# Design review: a minibinder for a bacterial recombinase domain

The target is a bacterial protein containing a resolvase/invertase-type recombinase catalytic domain.

Target sequence: MKYLSNRKACEILGVHPNTLRNWANTDQIEYIVTPSGQRKFNIESLIGKNKKVTGICYCRVSSPSQRKALLSQVELMQSRYPEHEIVKDIAGGLNFKRRGLRLILKKLLDGDKLELVITDKDRLATAGFEIIEYLVEQNGGKIVVRPK

The starting binder has 73 residues and three helices: PPGKRYEELSPEEREEVRRRESERNARYLVELLKEAKREGSPAAGRAFKRAYRALLERDPRTEFARHLRRALQ

Structure prediction before any mutation:
């Protein structure tokens, strides 16, 4: 078990020291106190609580005129992944401000471990796919690309 | 709005659109991060910060990195 100094924990977690102190003061992160009175933090206690995998299939088309194609994506995903949650959008792929994608991004920001299934990368994002991929991977999840 | 669709743009025009939209999307993600922090999630933003560091190692000049850094001060 690795216990880190305040500075190192903040560096790895990417938070301000005041934030880490508030988490410690509200029992939201495990720490020990050394004989010298310094706090040492176990950041793994925050990471380990997100081990349950949530399955999501994401389906998207760019306009309402493509609704039939969206339904086809949904039917394919339900057939292949009957236990996955279906999330769908009718919106362009360049902007992350879509109702369905917002749900996924909020889950990722909450630390959820996702298995995210898409038919191709452009369905998830025409630009910026990589940052979503990094978010998924940093929570221990994966993106699964299943064409057709 | 009139103009070219993304698929009709030159490679150079597409790259500029991608850069602009990446900055807009970074700002949106910071908004979502701030919302999650106001809702009291202790996990809020940890994965995002690790993903941002991975991105920094590959492209340290991203506007997303700058907006995240500022939001977390």
């Amino acid at each position: 078990m690795k216990y880190l100094s305040n500075r190192k924990a903040c560096e790895i977690l990417g938070v301000h020291p005041n934030t880490l102190r508030n988490w410690a003061n509200t029992d939201q992160i495990e720490y020990i106190v050394t004989p010298s009175g310094q706090r040492k933090f176990n950041i793994e206690s925050l990471i380990g609580k997100n081990k349950k995998v949530t399955g999501i299939c994401y389906c998207r088309v760019s306009s309402p005129s493509q609704r039939k194609a969206l339904l086809s994506q949904v039917e394919l995903m339900q057939s292949r992944y009957p236990e996955h949650e279906i999330v769908k959008d009718i919106a362009g792929g360049l902007n992350f401000k879509r109702r369905g994608l917002r749900l996924i991004l909020k889950k990722l920001l909450d630390g959820d471990k996702l298995e995210l299934v898409i038919t191709d990368k452009d369905r998830l994002a025409t630009a910026g796919f990589e940052i979503i991929e990094y978010l998924v991977e940093q929570n221990g999840g994966k993106i699964v690309v299943r064409p057709k | 709005p009139p103009g070219k669709r993304y698929e009709e743009l030159s490679p150079e025009e597409r790259e500029e659109v991608r850069r602009r939209e990446s900055e807009r999307n970074a700002r949106y993600l910071v908004e979502l991060l701030k919302e999650a922090k106001r809702e009291g999630s202790p996990a809020a933003g940890r994965a995002f910060k690790r993903a941002y560091r991975a991105l920094l190692e590959r492209d340290p000049r991203t506007e997303f990195a700058r907006h995240l850094r500022r939001a977390l001060q």

The site centers on two helical stretches of the target, Arg102 to Asp110 and Glu130 to Asn139, flanked by loops around Phe96 and Ala127. All structures and outcomes here are computed, with binding judged from models of the complex rather than measured. Mutations are always in the binder, and each step is made on, and compared with, the best design so far.

## The first helix and the Phe96 loop

Step 1 is p.Asn25Glu + p.Arg53Tyr. Asn25 hydrogen-bonds to the backbone of target Leu94 and Phe96 and rests against Phe96, while Arg53 has no lasting contact. Predicted affinity falls sharply, and the pair is dropped. The binder can no longer be placed reliably. Glutamate lacks asparagine's hydrogen-bond donor, which may matter beside a backbone, though either mutation could be responsible.

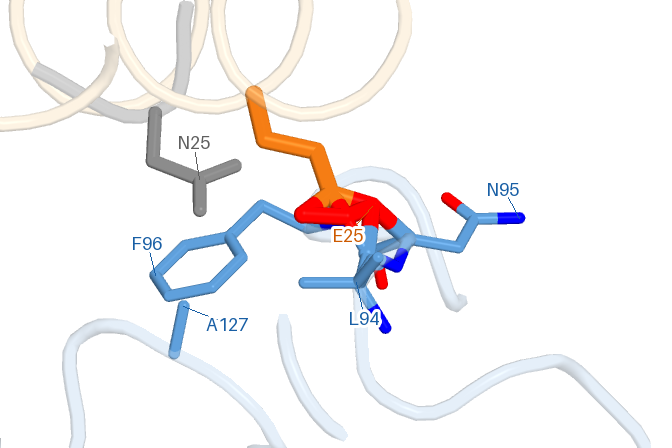
p.Asn25Glu near target Leu94, Asn95, Phe96 and Ala127, with the old side chain gray, the new one orange and target residues blue. The close-ups each come from a single predicted structure, whose polar contacts are dashed; the text counts only contacts that most of the models share.

Step 2, p.Leu33Asn, replaces a leucine that only grazes target Leu109. The predicted effect is strongly positive, making this the best design so far. Asn33 is just as peripheral, but binder Asn25 now meets target Asn95, Leu55 meets target Ile131, and Asp59 hydrogen-bonds to target Tyr134. The benefit may be indirect, through how the helices settle.

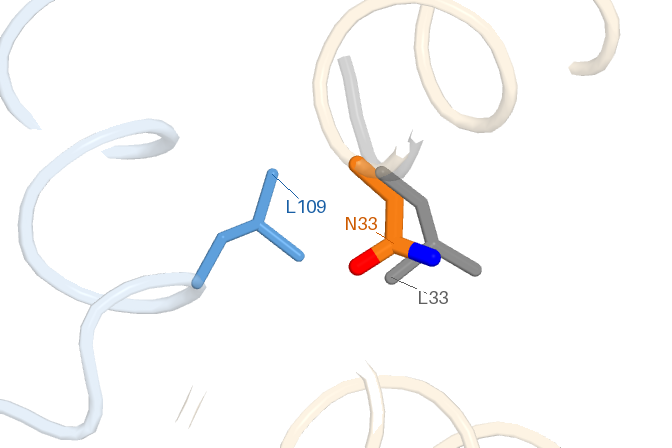
p.Leu33Asn beside target Leu109.

Step 3 combines p.Leu29Arg + p.Arg46Leu. Leu29 lies against target Leu105 and Ile131; Arg46 has no regular partner. Predicted affinity drops steeply, so neither is kept. The model finds no dependable pose. Forcing a charge into a hydrophobic patch is a plausible cause, although p.Leu29Arg is not tested alone.

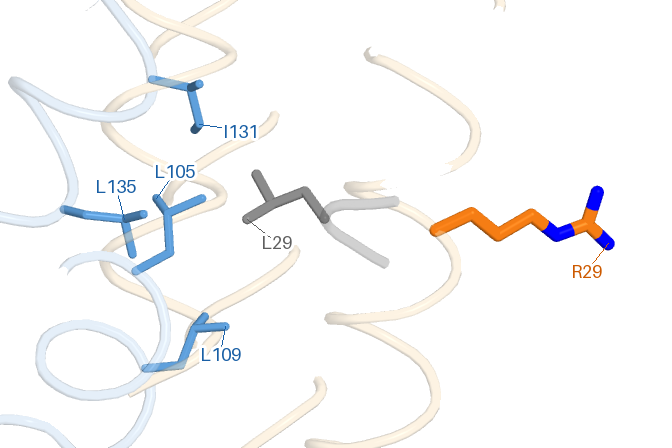
p.Leu29Arg, overlaid on the earlier pose, with target Leu105, Leu109, Ile131 and Leu135.

## Around Tyr134, Leu94 and the polar rim

Step 4, p.Asp59Phe, changes the loop residue that hydrogen-bonds to target Tyr134. The predicted effect is strongly negative, and Asp59 stays. The phenylalanine reaches target Ile131, but binder Leu29 loses that residue, Ala47 leaves target Leu109, and Arg50 loses its hydrogen bond to target Asn139. The ring cannot replace aspartate's hydrogen bond, and its bulk probably disturbs the fit.

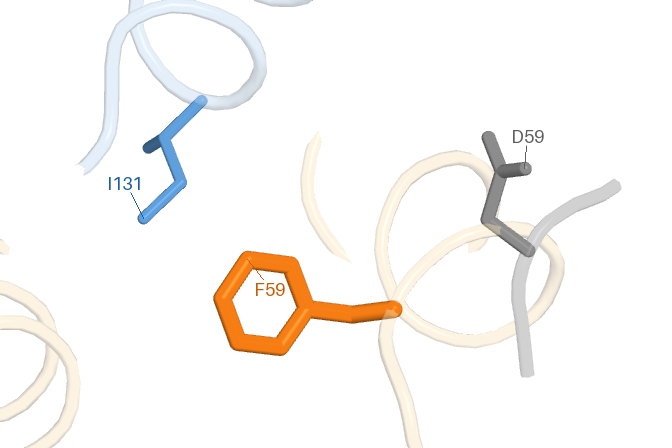
p.Asp59Phe and target Ile131, with the old binder overlaid on the new pose.

In step 5, p.Tyr6Met alters a loop residue resting on target Leu94. Predicted affinity is essentially unchanged, and tyrosine is retained. Methionine makes the same contact, suggesting that an aromatic ring is optional here.

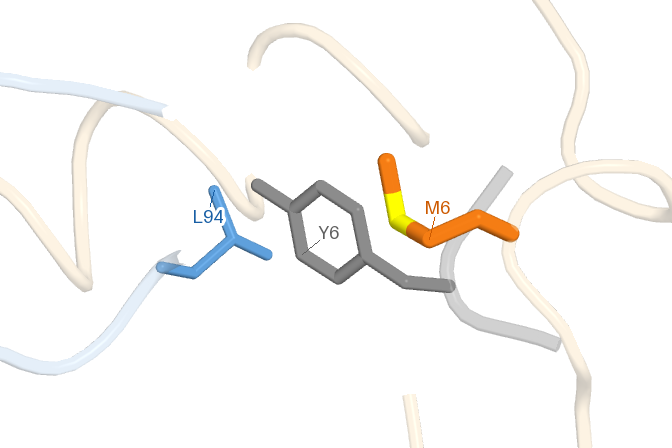
p.Tyr6Met beside target Leu94.

Step 6 is p.Glu21Asp + p.Glu35Gln. Glu21 leans on target Leu94, and Glu35 forms a salt bridge with target Lys106. The predicted effect is neutral, and the pair is not adopted. Asp21 still reaches that leucine, while Gln35 only brushes the lysine. The salt bridge seems dispensable, perhaps because water competes for these charges.

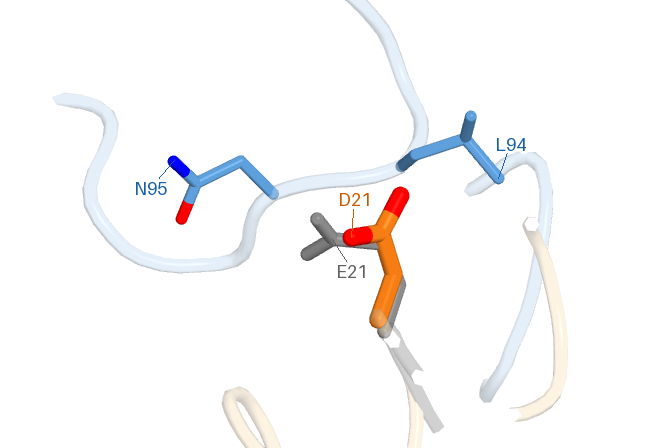
p.Glu21Asp near target Leu94 and Asn95.

Step 7, p.Ser41Gly + p.Asp59Glu, changes residues that hydrogen-bond to target Asp110 and Tyr134, respectively. Predicted affinity holds level, so the best design so far stands. Gly41 gives up its bond. Glu59 keeps the one to Tyr134 but approaches the like-charged target Glu130. Together with step 4, this suggests that a hydrogen-bond acceptor matters more at position 59 than exact length.

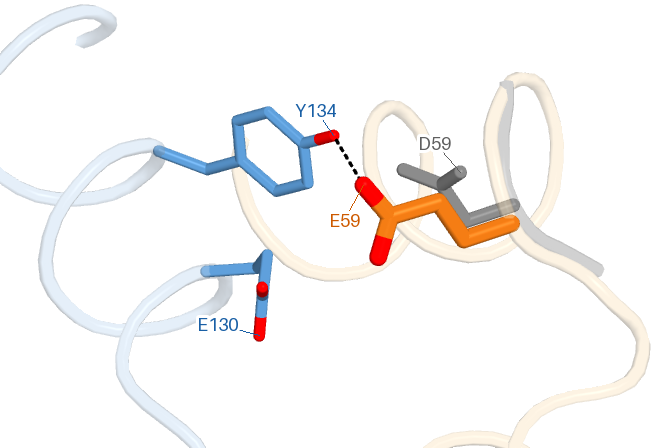
p.Asp59Glu with target Glu130 and Tyr134, the old binder overlaid on the new pose.

## The face against Leu109, Ile131 and Leu135

Step 8 introduces p.Asn33Ser + p.Tyr52Asn, at residues that skim target Leu109 and Ile131, respectively. Predicted affinity falls a long way, and both are discarded. The replacements skim the same partners, while binder Asn25 parts from target Asn95 and Ala47 from target Leu109. Removing a large ring might loosen the binder's own packing, but the contacts single out neither mutation.

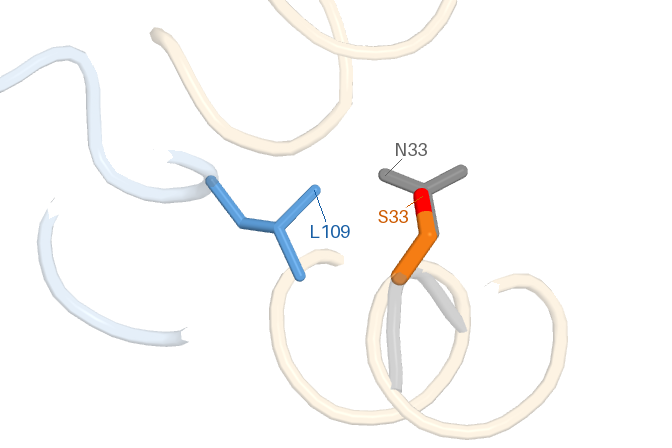
p.Asn33Ser beside target Leu109, with the old binder overlaid on the new pose.

Step 9 revisits those lightly engaged residues with p.Asn33Phe + p.Tyr52Phe. The predicted effect is strongly negative, leaving Asn33 and Tyr52 in place. Phe33 hardly meets target Leu109, and Phe52 has no stable contact. Binder Phe48 gains target Leu135 and Arg58 bonds to target Tyr134, but Leu29, Ser41 and Ala47 lose contacts. These marginal positions may help set the binder's shape.

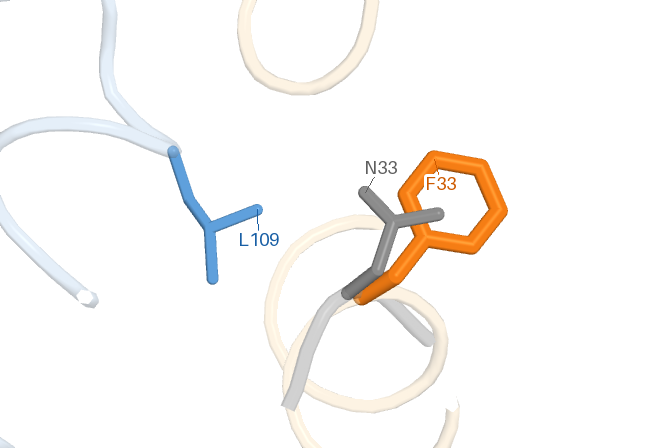
p.Asn33Phe beside target Leu109.

Step 10 pairs p.Glu21Leu + p.Ala51Val. Glu21 touches target Leu94, and Ala51 sits against target Tyr134 and Leu135. There is a large fall in predicted affinity, and the pair is set aside. Leu21 keeps its contact, but Val51 and binder Ala54 both lose target Tyr134, and binder Asn25 loses its bond to the target Leu94 backbone. Branched valine may prop the helices apart, though p.Glu21Leu could also contribute.

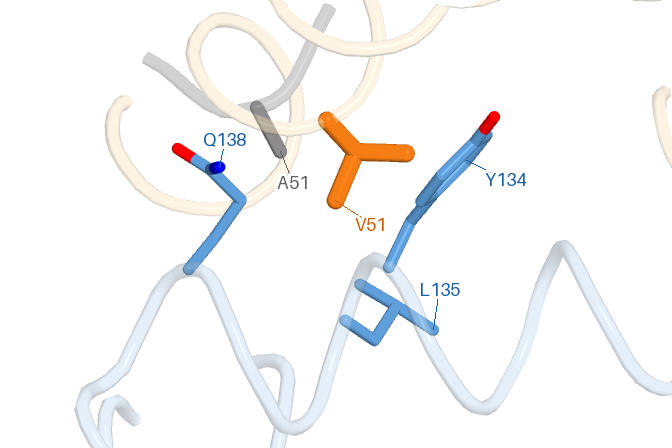
p.Ala51Val with target Tyr134, Leu135 and Gln138, the old binder overlaid on the new pose.

## Near Lys106 and Asp110

Step 11 is p.Glu21Asp + p.Glu39Arg; Glu21 rests on target Leu94, and Glu39 grazes target Lys106. Predicted affinity hardly moves, and neither is carried forward. Asp21 preserves its contact and Arg39 forms a salt bridge with target Asp110, but binder Glu35 loses its bridge to target Lys106. The gain and loss may cancel.

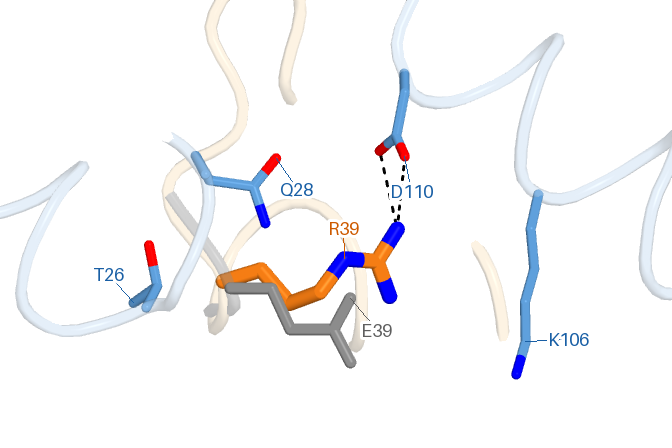
p.Glu39Arg with target Thr26, Gln28, Lys106 and Asp110, the old binder overlaid on the new pose.

In step 12, p.Ala36Arg + p.Ala47Val enlarges an alanine just within reach of target Asp110 and another lying on target Leu109. Predicted affinity rises, and this becomes the best design so far. Arg36 stretches along target Lys106 and Leu109 to a salt bridge with Asp110, while Val47 meets target Asn139. The added packing and charge pairing plausibly outweigh repulsion from Lys106, but credit belongs to the pair.

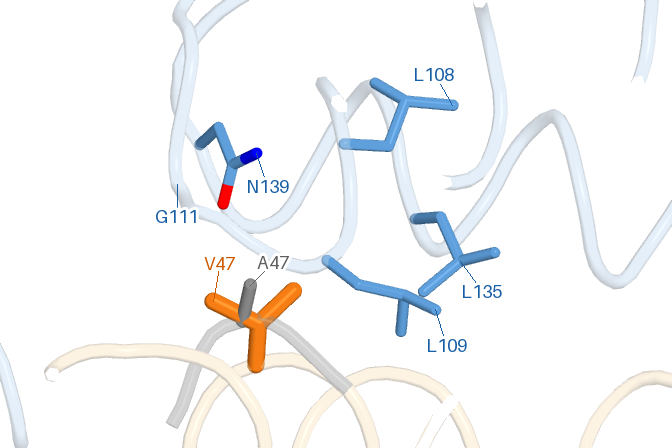
p.Ala47Val among target Leu108, Leu109, Gly111, Leu135 and Asn139.

## The target's loops and the binder's periphery

Step 13 makes p.Asn25Leu + p.Ala43Ile. Asn25 bonds to the backbone of target Leu94 and Phe96, and Ala43 touches target Asp110. The predicted effect is heavily negative, so both are dropped. The pose shifts, with Leu25 against target Phe96, Gly128 and Ile131, and Ile43 reaching target Leu46 and Ile47. As in step 1, losing the amide is a suspect, since extra hydrophobic contact cannot satisfy backbone polar groups. Isoleucine's bulk could also be responsible.

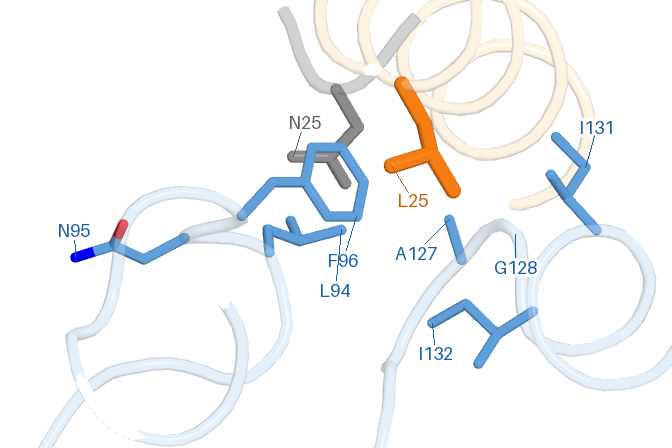
p.Asn25Leu with target Leu94, Asn95, Phe96, Ala127, Gly128, Ile131 and Ile132.

Step 14, p.Arg24Glu + p.Leu56Gln, changes residues with no consistent target contact. The predicted effect is negligible, and the pair is not taken up. Glu24 gains a salt bridge with target Lys97, Gln56 stays clear of the target, and binder Leu29 loses target Leu135. A new ion pair at the edge seems to offer little.

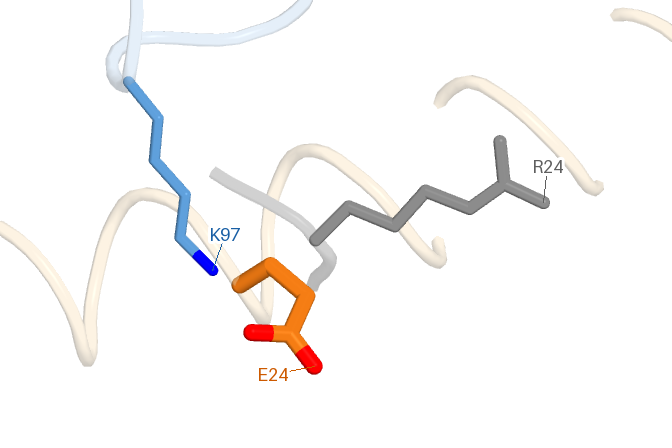
p.Arg24Glu beside target Lys97.

Step 15 tries p.Leu56Gln + p.His67Ala, where neither original residue engages the target steadily. Predicted affinity rises, and both are carried forward. The replacements also stay off the target, while binder Leu29 loses target Ile131 and Leu135, so contacts do not explain the gain. An effect on the binder's fold is possible, but neither mutation is tested alone.

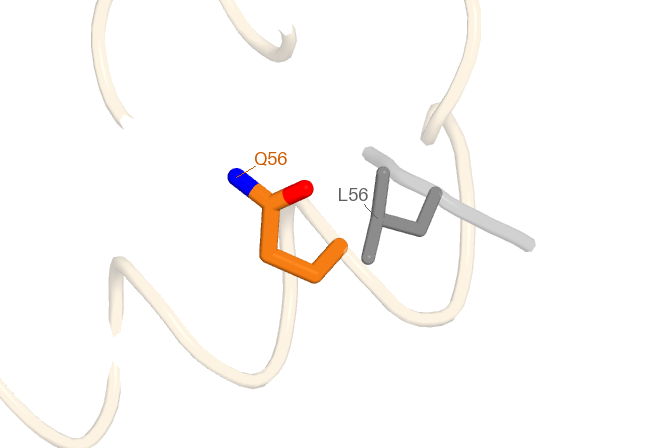
p.Leu56Gln, with no target residue close enough to draw.

Step 16, p.Glu35Lys, reverses the charge of a residue now salt-bridged to target Arg102. Predicted affinity stays about the same, and Glu35 remains. Lys35 finds no lasting partner, and binder Tyr28 loses its hydrogen bond to target Arg102. These polar contacts appear to contribute little.

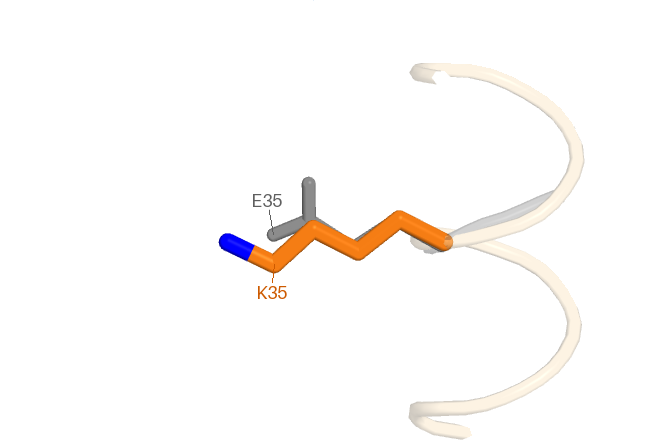
p.Glu35Lys, with the old binder overlaid on the new pose and no target residue near enough to draw.

## The resulting interface

The best design overall comes from step 15 and carries p.Leu33Asn + p.Ala36Arg + p.Ala47Val + p.Leu56Gln + p.His67Ala. Its predicted affinity is far above that of the start, and its interface is modelled with confidence.

Final sequence: PPGKRYEELSPEEREEVRRRESERNARYLVELNKERKREGSPAAGRVFKRAYRALQERDPRTEFARALRRALQ

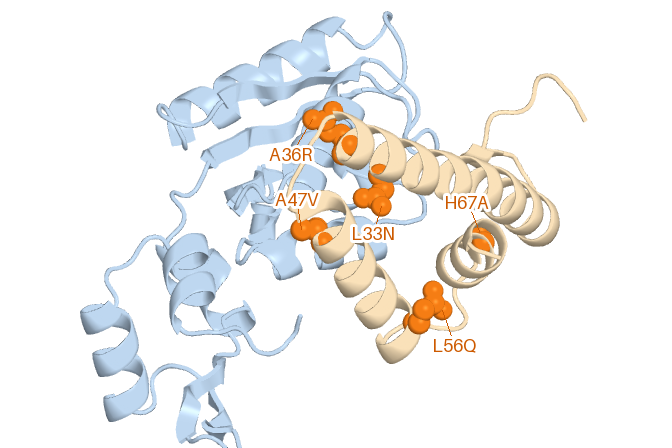
The final complex, with the target pale blue, the binder pale orange and side chains that differ from the start as orange spheres.

The predictions favor a hydrophobic center, with binder Tyr28, Leu32, Phe48, Leu55 and Phe64 covering target Phe96, Leu105, Leu109 and Ile131. Around it, they favor an amide at binder position 25 for the target's loop backbone, and an acidic acceptor at 59 for target Tyr134. Asn33 has the clearest individual support, despite its light contact. Arg36, reaching target Asp110, and Val47, against target Asn139, are favored as a pair, as are Gln56 and Ala67 away from the interface.

The models argue against an aromatic ring at binder position 59. Less certainly, because the mutations came in pairs, they favor keeping Tyr52 and a small residue at 51, and avoiding charge at 29 or bulk at 43. Salt bridges to target Lys97, Arg102 and Lys106 appear optional, and are not worth pursuing at the expense of the central packing or the backbone hydrogen bonds.